A tryptophan sits on a helix of the target, a bacterial YkgJ family cysteine cluster protein, with acidic side chains on one side and basic ones on the other. A 64-residue minibinder is modelled against this site. All structures and binding effects here are computed, and none has been measured.

Target: MAYDPEMIQPKRKQPAASEIETDLSRIQRFSQEHDDENWEFRSWLKQNAPDNIDGIVEALSQKYFSLIDCTQCANCCRSLQTEFKKSELHAIAKTLGQSMEAFEKQFMSEGMVNPPCPMLDGKLCTIYENRPEVCRSFPHLEQPGFTTRLIGVIDNVAICPIAFNAFEELKTKLGWLQGRHNRQH

Starting binder: RDYYFDDFRVRFIRDDGNFYLVLYYGGRRYVRRFRRRDHRLNARELRDLAEEFYNYFRIFRFRR

Computed backbone of the complex, before any changes:
């Protein structure tokens, strides 16, 4: 649970870890209401992120992947057009018993699979353990160069509970949210 | 204003309070619309946004 490697119990609050938000309507509303805050945080990160920001974000991502079950959400699978590698598309079409031509006609526009994803059954991706690479890496927190792609991260914060909770905790972990409060008061 | 990254071109379009980033690659274009809210952006911020759009698209290619 703690991000400190030392065995000393810090006085830091851990309410973000115990106060996990997974309600999609609340996440969307919060992101809309705090759009200015998120853009201010992006600007601050571009100039002030620590050298190990990628490692910090990776740890937060892994934490929230362990706490949030994507098979109970499926928001990205229902909402987003997705570009898969050609080999991945062929595997999906084969799984559905379709030729690529039929699959493209039924499920794709301009080289991308339209939502809702044809591999969904309810909220469960029927190929979850063998997801295409782009789905396996979503919400795309763990790739190197976190601060070089923040525009896309902010988009994902509005739709993905993992991205949302990780991004909100990042604001407090870096001391930014507390500093912002002090400047406004 | 146009920004170039490898074989990609990113252009900003402002239209009546809307702000669009358009990425051109392989004869196609990909459009991301910002909220209607007007943001003042200096030259450095515009370059950073263009690069971020390029990096995200290059790696992930999810519709945004």
């Amino acid at each position: 649970m703690a991000y400190d490697p030392e065995m000393i119990q810090p006085k830091r609050k851990q309410p973000a870890a115990s106060e996990i938000e997974t309600d999609l309507s609340r996440i969307q509303r919060f992101s809309q209401e705090h759009d200015d805050e998120n853009w201010e945080f992006r600007s601050w990160l571009k100039q002030n992120a620590p050298d190990n920001i990628d490692g910090i974000v990776e740890a937060l991502s892994q934490k929230y992947f362990s706490l949030i079950d994507c098979t109970q959400c499926a928001n990205c699978c229902r909402s987003l057009q997705t570009e898969f590698k050609k080999s991945e598309l062929h595997a999906i079409a084969k799984t559905l018993g379709q030729s690529m031509e039929a699959f493209e006609k039924q499920f794709m526009s301009e080289g991308m699979v339209n939502p809702p994803c044809p591999m969904l059954d309810g909220k469960l991706c029927t190929i979850y353990e063998n997801r295409p690479e782009v789905c396996r890496s979503f919400p795309h927190l763990e790739q190197p160069g976190f601060t070089t792609r923040l525009i896309g991260v902010i988009d994902n914060v509005a739709i993905c509970p993992i991205a949302f909770n990780a991004f909100e905790e990042l604001k407090t972990k870096l001391g930014w949210l507390q500093g912002r409060h002090n400047r406004q008061h | 204003r146009d920004y170039y990254f490898d074989d990609f071109r990113v252009r900003f379009i402002r239209d009546d309070g809307n702000f669009y980033l358009v990425l051109y690659y392989g004869g196609r274009r990909y459009v991301r619309r910002f909220r209607r809210r007007d943001h003042r952006l200096n030259a450095r911020e515009l370059r950073d946004l263009a690069e971020e759009f390029y990096n995200y698209f290059r790696i992930f290619r999810f519709r945004r």

Every replacement is made in the binder. Each mutant is built on, and compared with, the working design, meaning the best so far.

## Mutant 1

Q: Helix residue Glu52 forms salt bridges with target Arg42 and Lys46 and hydrogen-bonds to the Ile151 backbone. In the binder's tail, Phe60 rests on target His140, Gln143 and Arg149, Phe62 grazes the surface, and Arg64 is free. What does Glu52Arg + Phe60Ile + Phe62Ala + Arg64His do?

A: It comes out far behind in the prediction, with no reliable pose. Placing arginine against basic residues is the likeliest cause, though it is not tested alone.

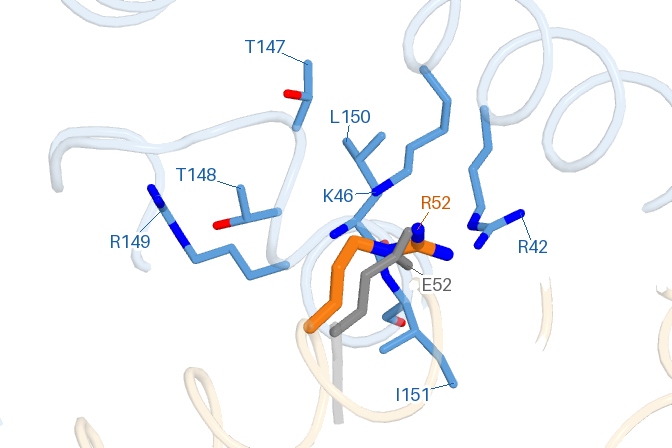
Glu52Arg laid onto the earlier pose near target Arg42, Lys46 and Ile151, with the old side chain gray, the new one orange and target residues blue. Throughout, dashed lines are the polar contacts of just the one model drawn; some don't hold up in repeat predictions, and the text doesn't count them.

## Mutant 2

Q: Strand residue Arg35 forms a salt bridge with target Asp35. How does Arg35Lys fare?

A: It ranks about the same and is not kept. Lysine finds no steady partner, suggesting that this bridge contributes little.

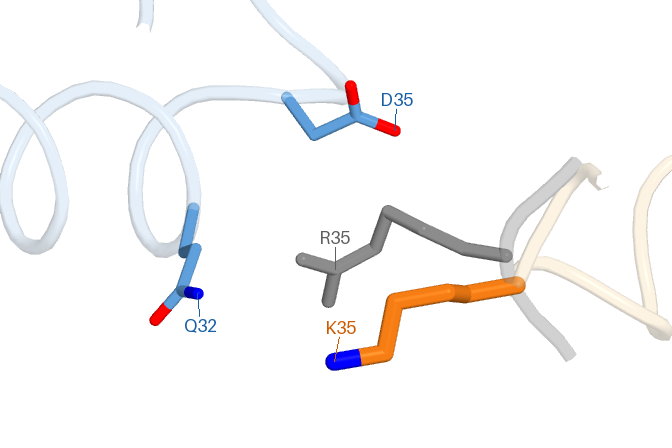
Arg35Lys beside target Gln32 and Asp35.

## Mutant 3

Q: Loop residue Arg37 pairs with target Asp35 and Asp36, and Glu51 brushes target Thr148. Tyr56 hydrogen-bonds to target His140 and Asn156, and Phe60 also lies against His140. What follows from Arg37Tyr + Glu51Asp + Tyr56Phe + Phe60Tyr?

A: The set is predicted to be harmless, and the working design stays. The salt bridges and hydrogen bonds go, but both rings keep their packing, which may matter more in this pose.

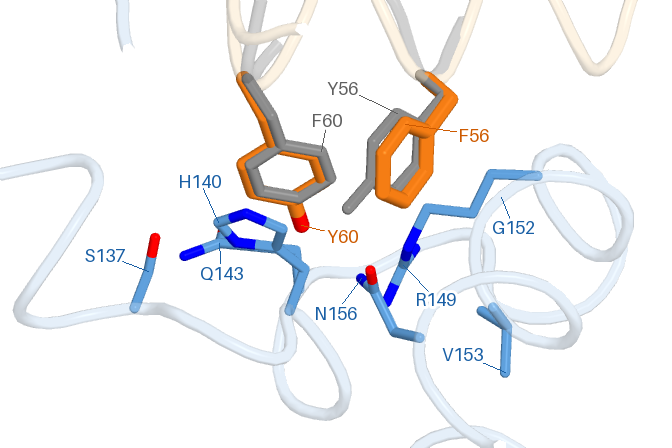
Phe60Tyr and Tyr56Phe near target His140, Gln143, Arg149 and Asn156.

## Mutant 4

Q: Strand residue Arg32 pairs with target Asp155, and helix residue Leu49 lies on target Trp39 and Arg42. Tyr56 and Arg61 meet target His140 and Glu83, respectively. What about Arg32Asn + Leu49Asp + Tyr56His + Arg61Asn?

A: It ranks far worse and has no dependable pose. Losing a salt bridge and pressing a carboxylate against tryptophan could both contribute.

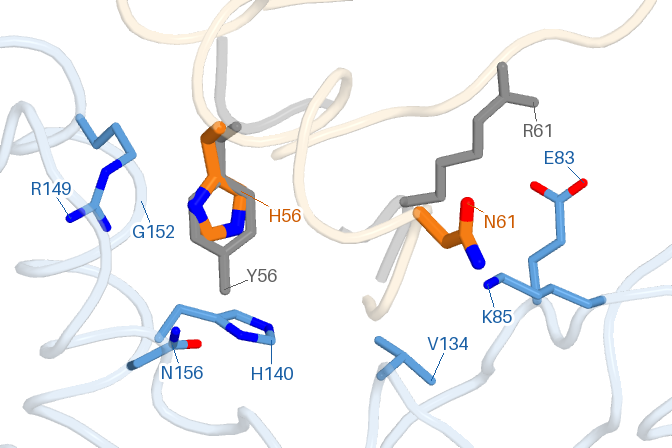
Tyr56His and Arg61Asn near target His140, Arg149 and Glu83.

## Mutant 5

Q: Arg32 touches target Ile151 as well as Asp155, while Asp6, Phe8 and Arg64 have no steady target partners. How does Asp6Gly + Phe8Tyr + Arg32Lys + Arg64Gln compare?

A: It comes out ahead in the prediction and becomes the working design. Lys32 keeps both contacts, positions 6 and 8 stay off the target, and Gln64 makes a backbone hydrogen bond with target Gln81. Anchoring the tail may help, but no replacement can be credited separately.

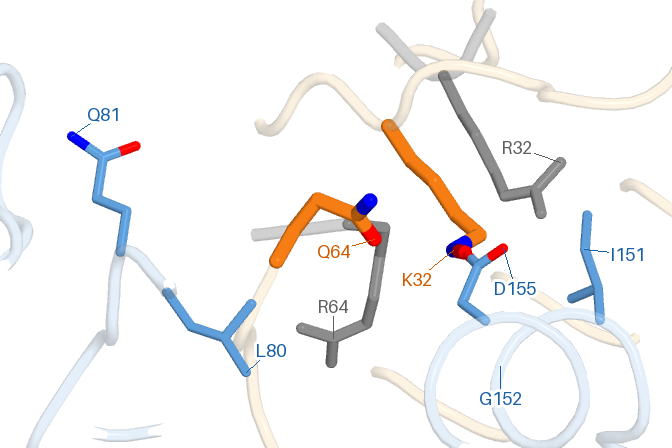
Arg64Gln and Arg32Lys with target Gln81, Ile151 and Asp155.

## Mutant 6

Q: On the binder's helix, Leu49 nestles against target Trp39, Arg42 and Ile151, and Ile59 against target Gln143. What is the effect of Leu49Tyr + Ile59Lys?

A: The pair is predicted to weaken binding greatly. Both keep their partners, but the tail loses packing on target Met112, Val134 and Ser137. A bulkier ring or an added charge may unsettle the helix, though the contacts leave this unclear.

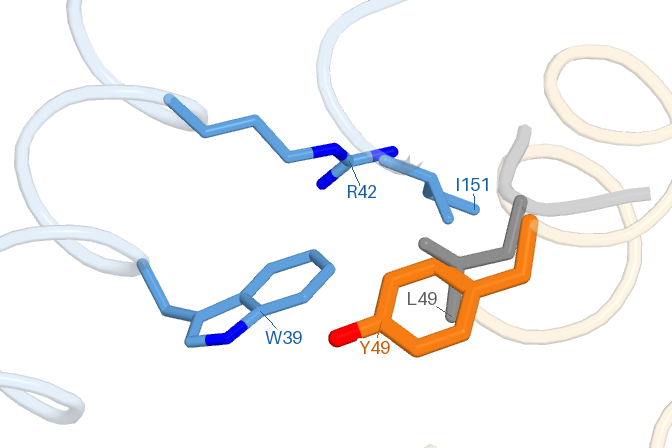
Leu49Tyr among target Trp39, Arg42 and Ile151.

## Mutant 7

Q: Loop residue Asp38 has no lasting contact with the target. What does Asp38Phe do?

A: It is predicted to strengthen binding and is carried forward. Phe38 packs against target Trp39, and binder Tyr30 reaches target Met112. A phenyl ring probably covers the tryptophan's nonpolar surface as a carboxylate cannot.

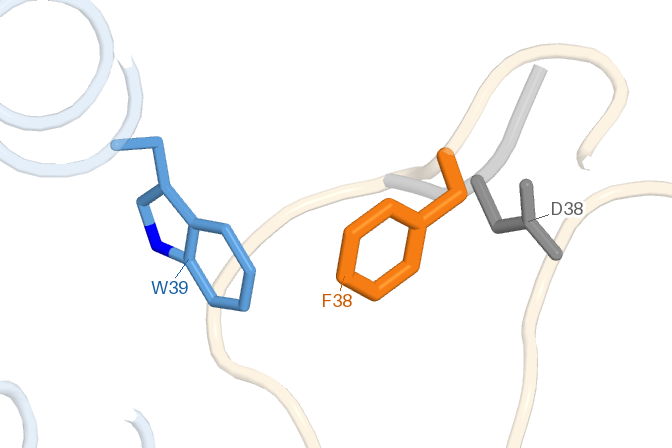
Asp38Phe beside target Trp39.

## Mutant 8

Q: Arg35 now only skims target Asp155, Ala158 and Ile159. How does Arg35Lys fare in this setting?

A: The prediction is essentially unchanged, as is the working design. Lysine again lacks a partner, so the position appears peripheral.

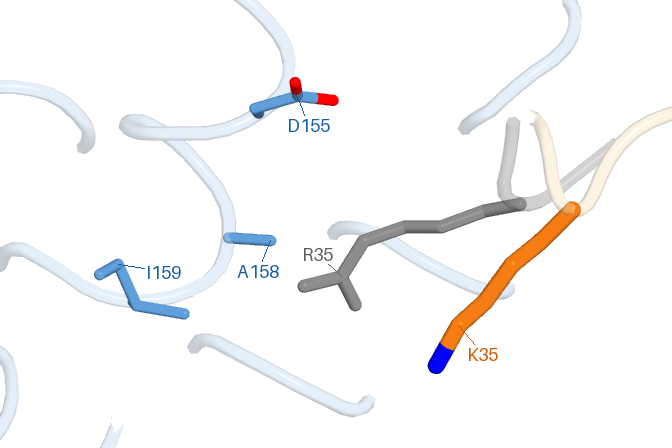
Arg35Lys near target Asp155, Ala158 and Ile159.

## Mutant 9

Q: Strand residue Leu21 grazes target Ile151, and loop residue Arg36 meets target Asp36 and Trp39. Glu52 holds its salt bridges and bonds to the backbone of target Leu150 and Ile151, while Phe60 spans target Ser137, His140, Gln143 and Arg149. What comes of Leu21Val + Arg36Glu + Glu52Asp + Phe60Leu?

A: It ranks far worse. Asp52 keeps the salt bridges but loses the backbone bonds, probably because it is too short. Val21 and Glu36 lose contact and Leu60 keeps only His140, so the cost may be shared.

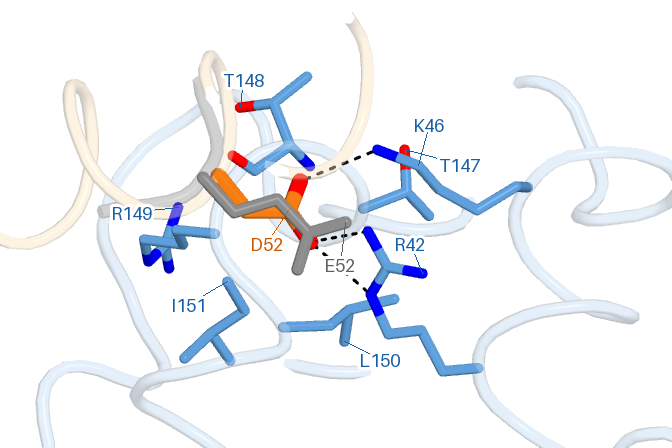
Glu52Asp with target Arg42, Lys46, Leu150 and Ile151.

## Mutant 10

Q: Arg36 pairs with target Asp36 and leans on Trp39, while Phe60 covers the patch around target His140. How does Arg36Asn + Phe60Gly compare?

A: The pair is predicted to be advantageous and becomes the working design. The pose shifts, and Gly60 forms a backbone hydrogen bond with target Glu83. Asn36 has no steady partner, but Arg37 takes up target Asp35, Asp36 and Trp39, while Tyr30 lets go of the target. Glycine's flexibility may let the tail settle differently, although the two effects cannot be separated.

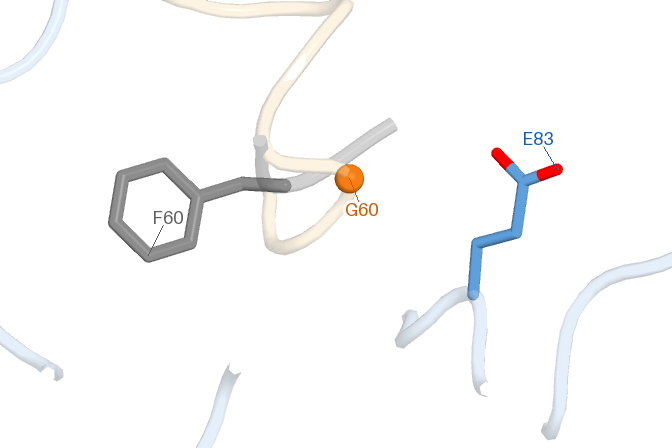
Phe60Gly near target Glu83, with the old binder laid onto the new pose.

## Mutant 11

Q: Arg37 holds the target's aspartate pair, and Leu49 touches target Arg42 and Ile151. Gly60 and Phe62 bond to the backbone of target Glu83 and Gln81, respectively, and Phe62 also rests on Met112. What does Arg37Lys + Leu49Gly + Gly60Gln + Phe62Glu do?

A: It falls far behind in the prediction, and no convincing pose emerges. Removing nonpolar packing and putting glycine in a helix are plausible causes, among several.

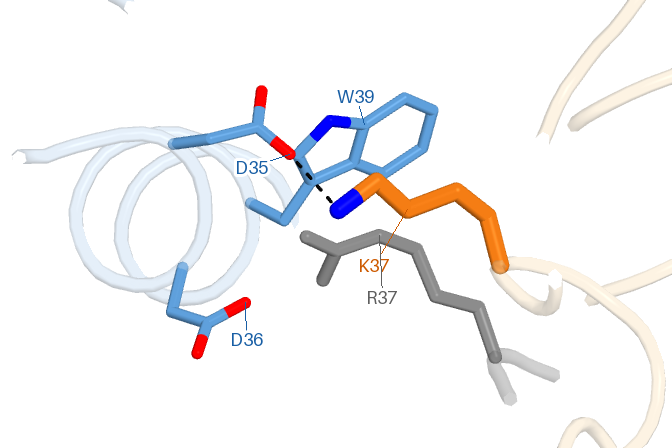
Arg37Lys with target Asp35, Asp36 and Trp39.

## Mutant 12

Q: Arg37 engages target Asp35, Asp36 and Trp39, whereas helix residue Phe57 has no steady target contact. What about Arg37Tyr + Phe57Tyr?

A: This is predicted to be very damaging. Tyr37 still packs on Trp39 but cannot form salt bridges, and Tyr57 stays off the target. Binder Arg35 picks up target Asp35, apparently without making up the loss.

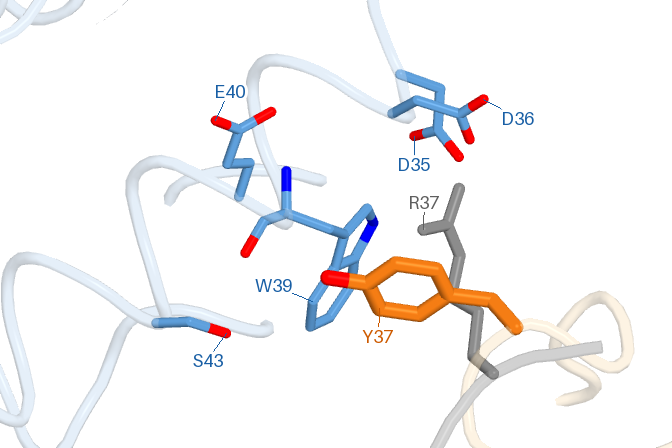
Arg37Tyr near target Asp35, Asp36, Trp39, Glu40 and Ser43.

## Mutant 13

Q: With Arg37 on the same aspartates and tryptophan, what does Arg37Tyr do alone?

A: It ranks far worse, and the tyrosine holds no steady contact. The same replacement was tolerated within mutant 3. Arg37 may matter more now that the pose has shifted and Arg36 no longer offers a neighbouring positive charge.

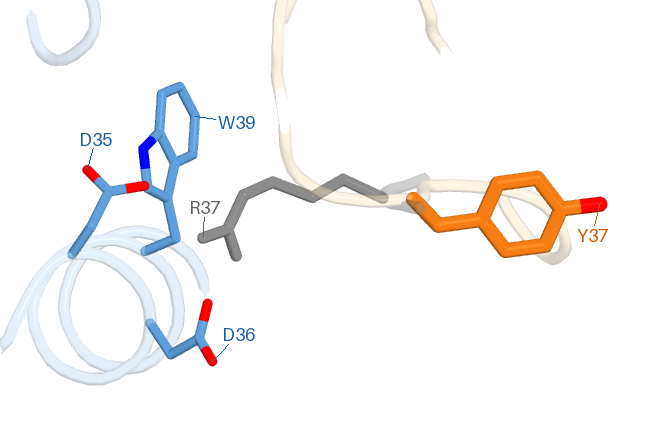
Arg37Tyr facing target Asp35, Asp36 and Trp39.

## Mutant 14

Q: Ile59 now lies against target His140, and Arg37 against the aspartate pair. How does Arg37Tyr + Ile59Leu fare?

A: It is predicted to be harmful. Leu59 keeps His140, but Tyr37 is unpartnered and Phe38 slips off target Trp39. The lost arginine is again the probable cause.

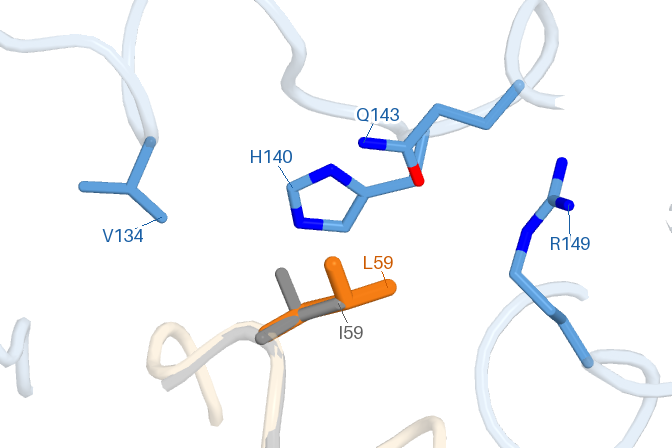
Ile59Leu near target Val134, His140, Gln143 and Arg149.

## Mutant 15

Q: Gly60 meets target Glu83 backbone to backbone. What does Gly60Arg do?

A: It comes out behind in the prediction. Arginine only brushes target Leu80 through Glu83 and Val134, and the backbone bond disappears. A long side chain probably hinders the tail's close approach, despite the acidic neighbour.

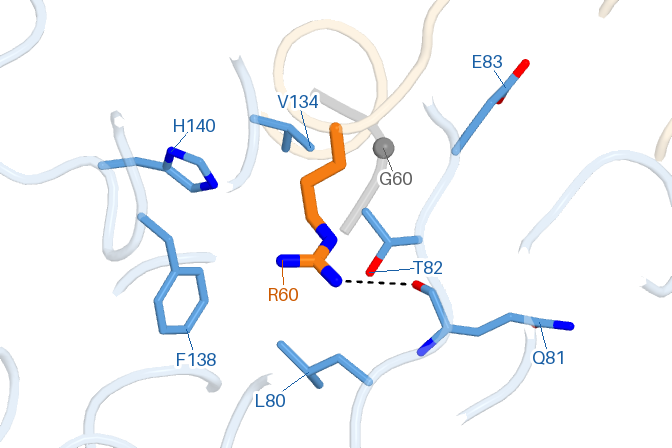
Gly60Arg near target Leu80, Gln81, Thr82, Glu83 and Val134.

## Mutant 16

Q: Ile59, late in the binder's helix, packs against target His140. What does Ile59Leu do alone?

A: It ranks about level and is not adopted. Leucine makes the same contact, so either nonpolar shape seems to serve.

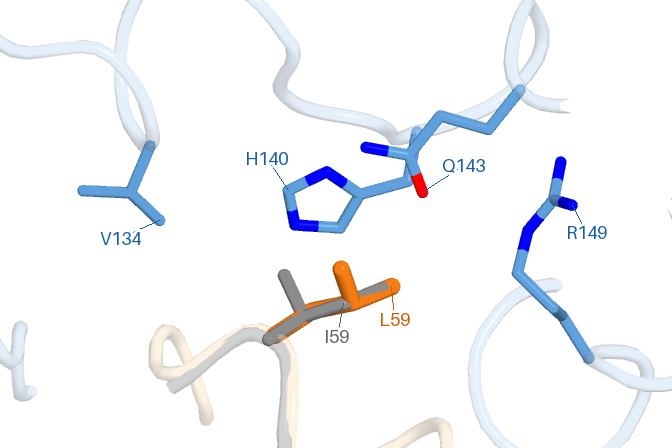
Ile59Leu beside target His140, with Val134, Gln143 and Arg149.

## What the target wants

The best design is mutant 10, which carries Asp6Gly + Phe8Tyr + Arg32Lys + Arg36Asn + Asp38Phe + Phe60Gly + Arg64Gln. It ranks far better than the start, and its interface is predicted with confidence.

Final binder: RDYYFGDYRVRFIRDDGNFYLVLYYGGRRYVKRFRNRFHRLNARELRDLAEEFYNYFRIGRFRQ

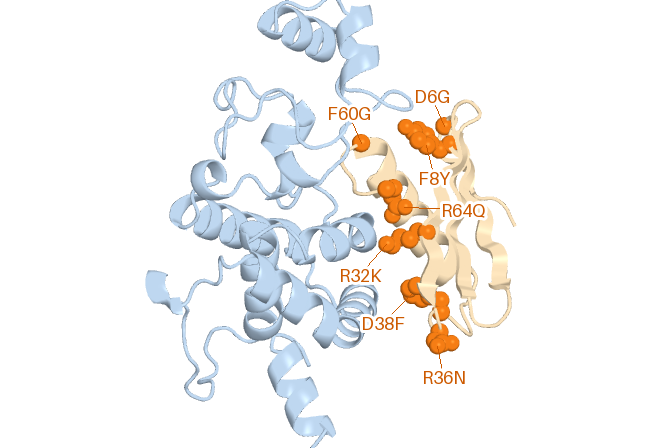
The whole final complex, with the target pale blue, the binder pale orange and side chains that differ from the start as orange spheres.

The predictions favor covering target Trp39 with aromatic rings at binder positions 34 and 38, with arginine at 37 reaching the target's neighbouring aspartates. Positions 37 and 38 have the clearest support, since each was changed alone. A lysine or arginine at 32 pairs with target Asp155.

Along the binder's helix, they favor glutamate at 52, long enough to join target Arg42 and Lys46 to the Ile151 backbone, and leucine at 49. Every mutant altering either ranks far worse, though always with other replacements present. An aromatic ring at 56 and isoleucine or leucine at 59 continue the packing.

In the tail, they favor glycine at 60, with backbone hydrogen bonds from 60 and 62 to target Glu83 and Gln81. Between them, Arg61 lies against target Leu80, Val134 and Phe138.

In this final pose, the predictions argue against tyrosine at 37 and arginine at 60 and, less directly, against shortening Glu52, reversing its charge or giving up Leu49.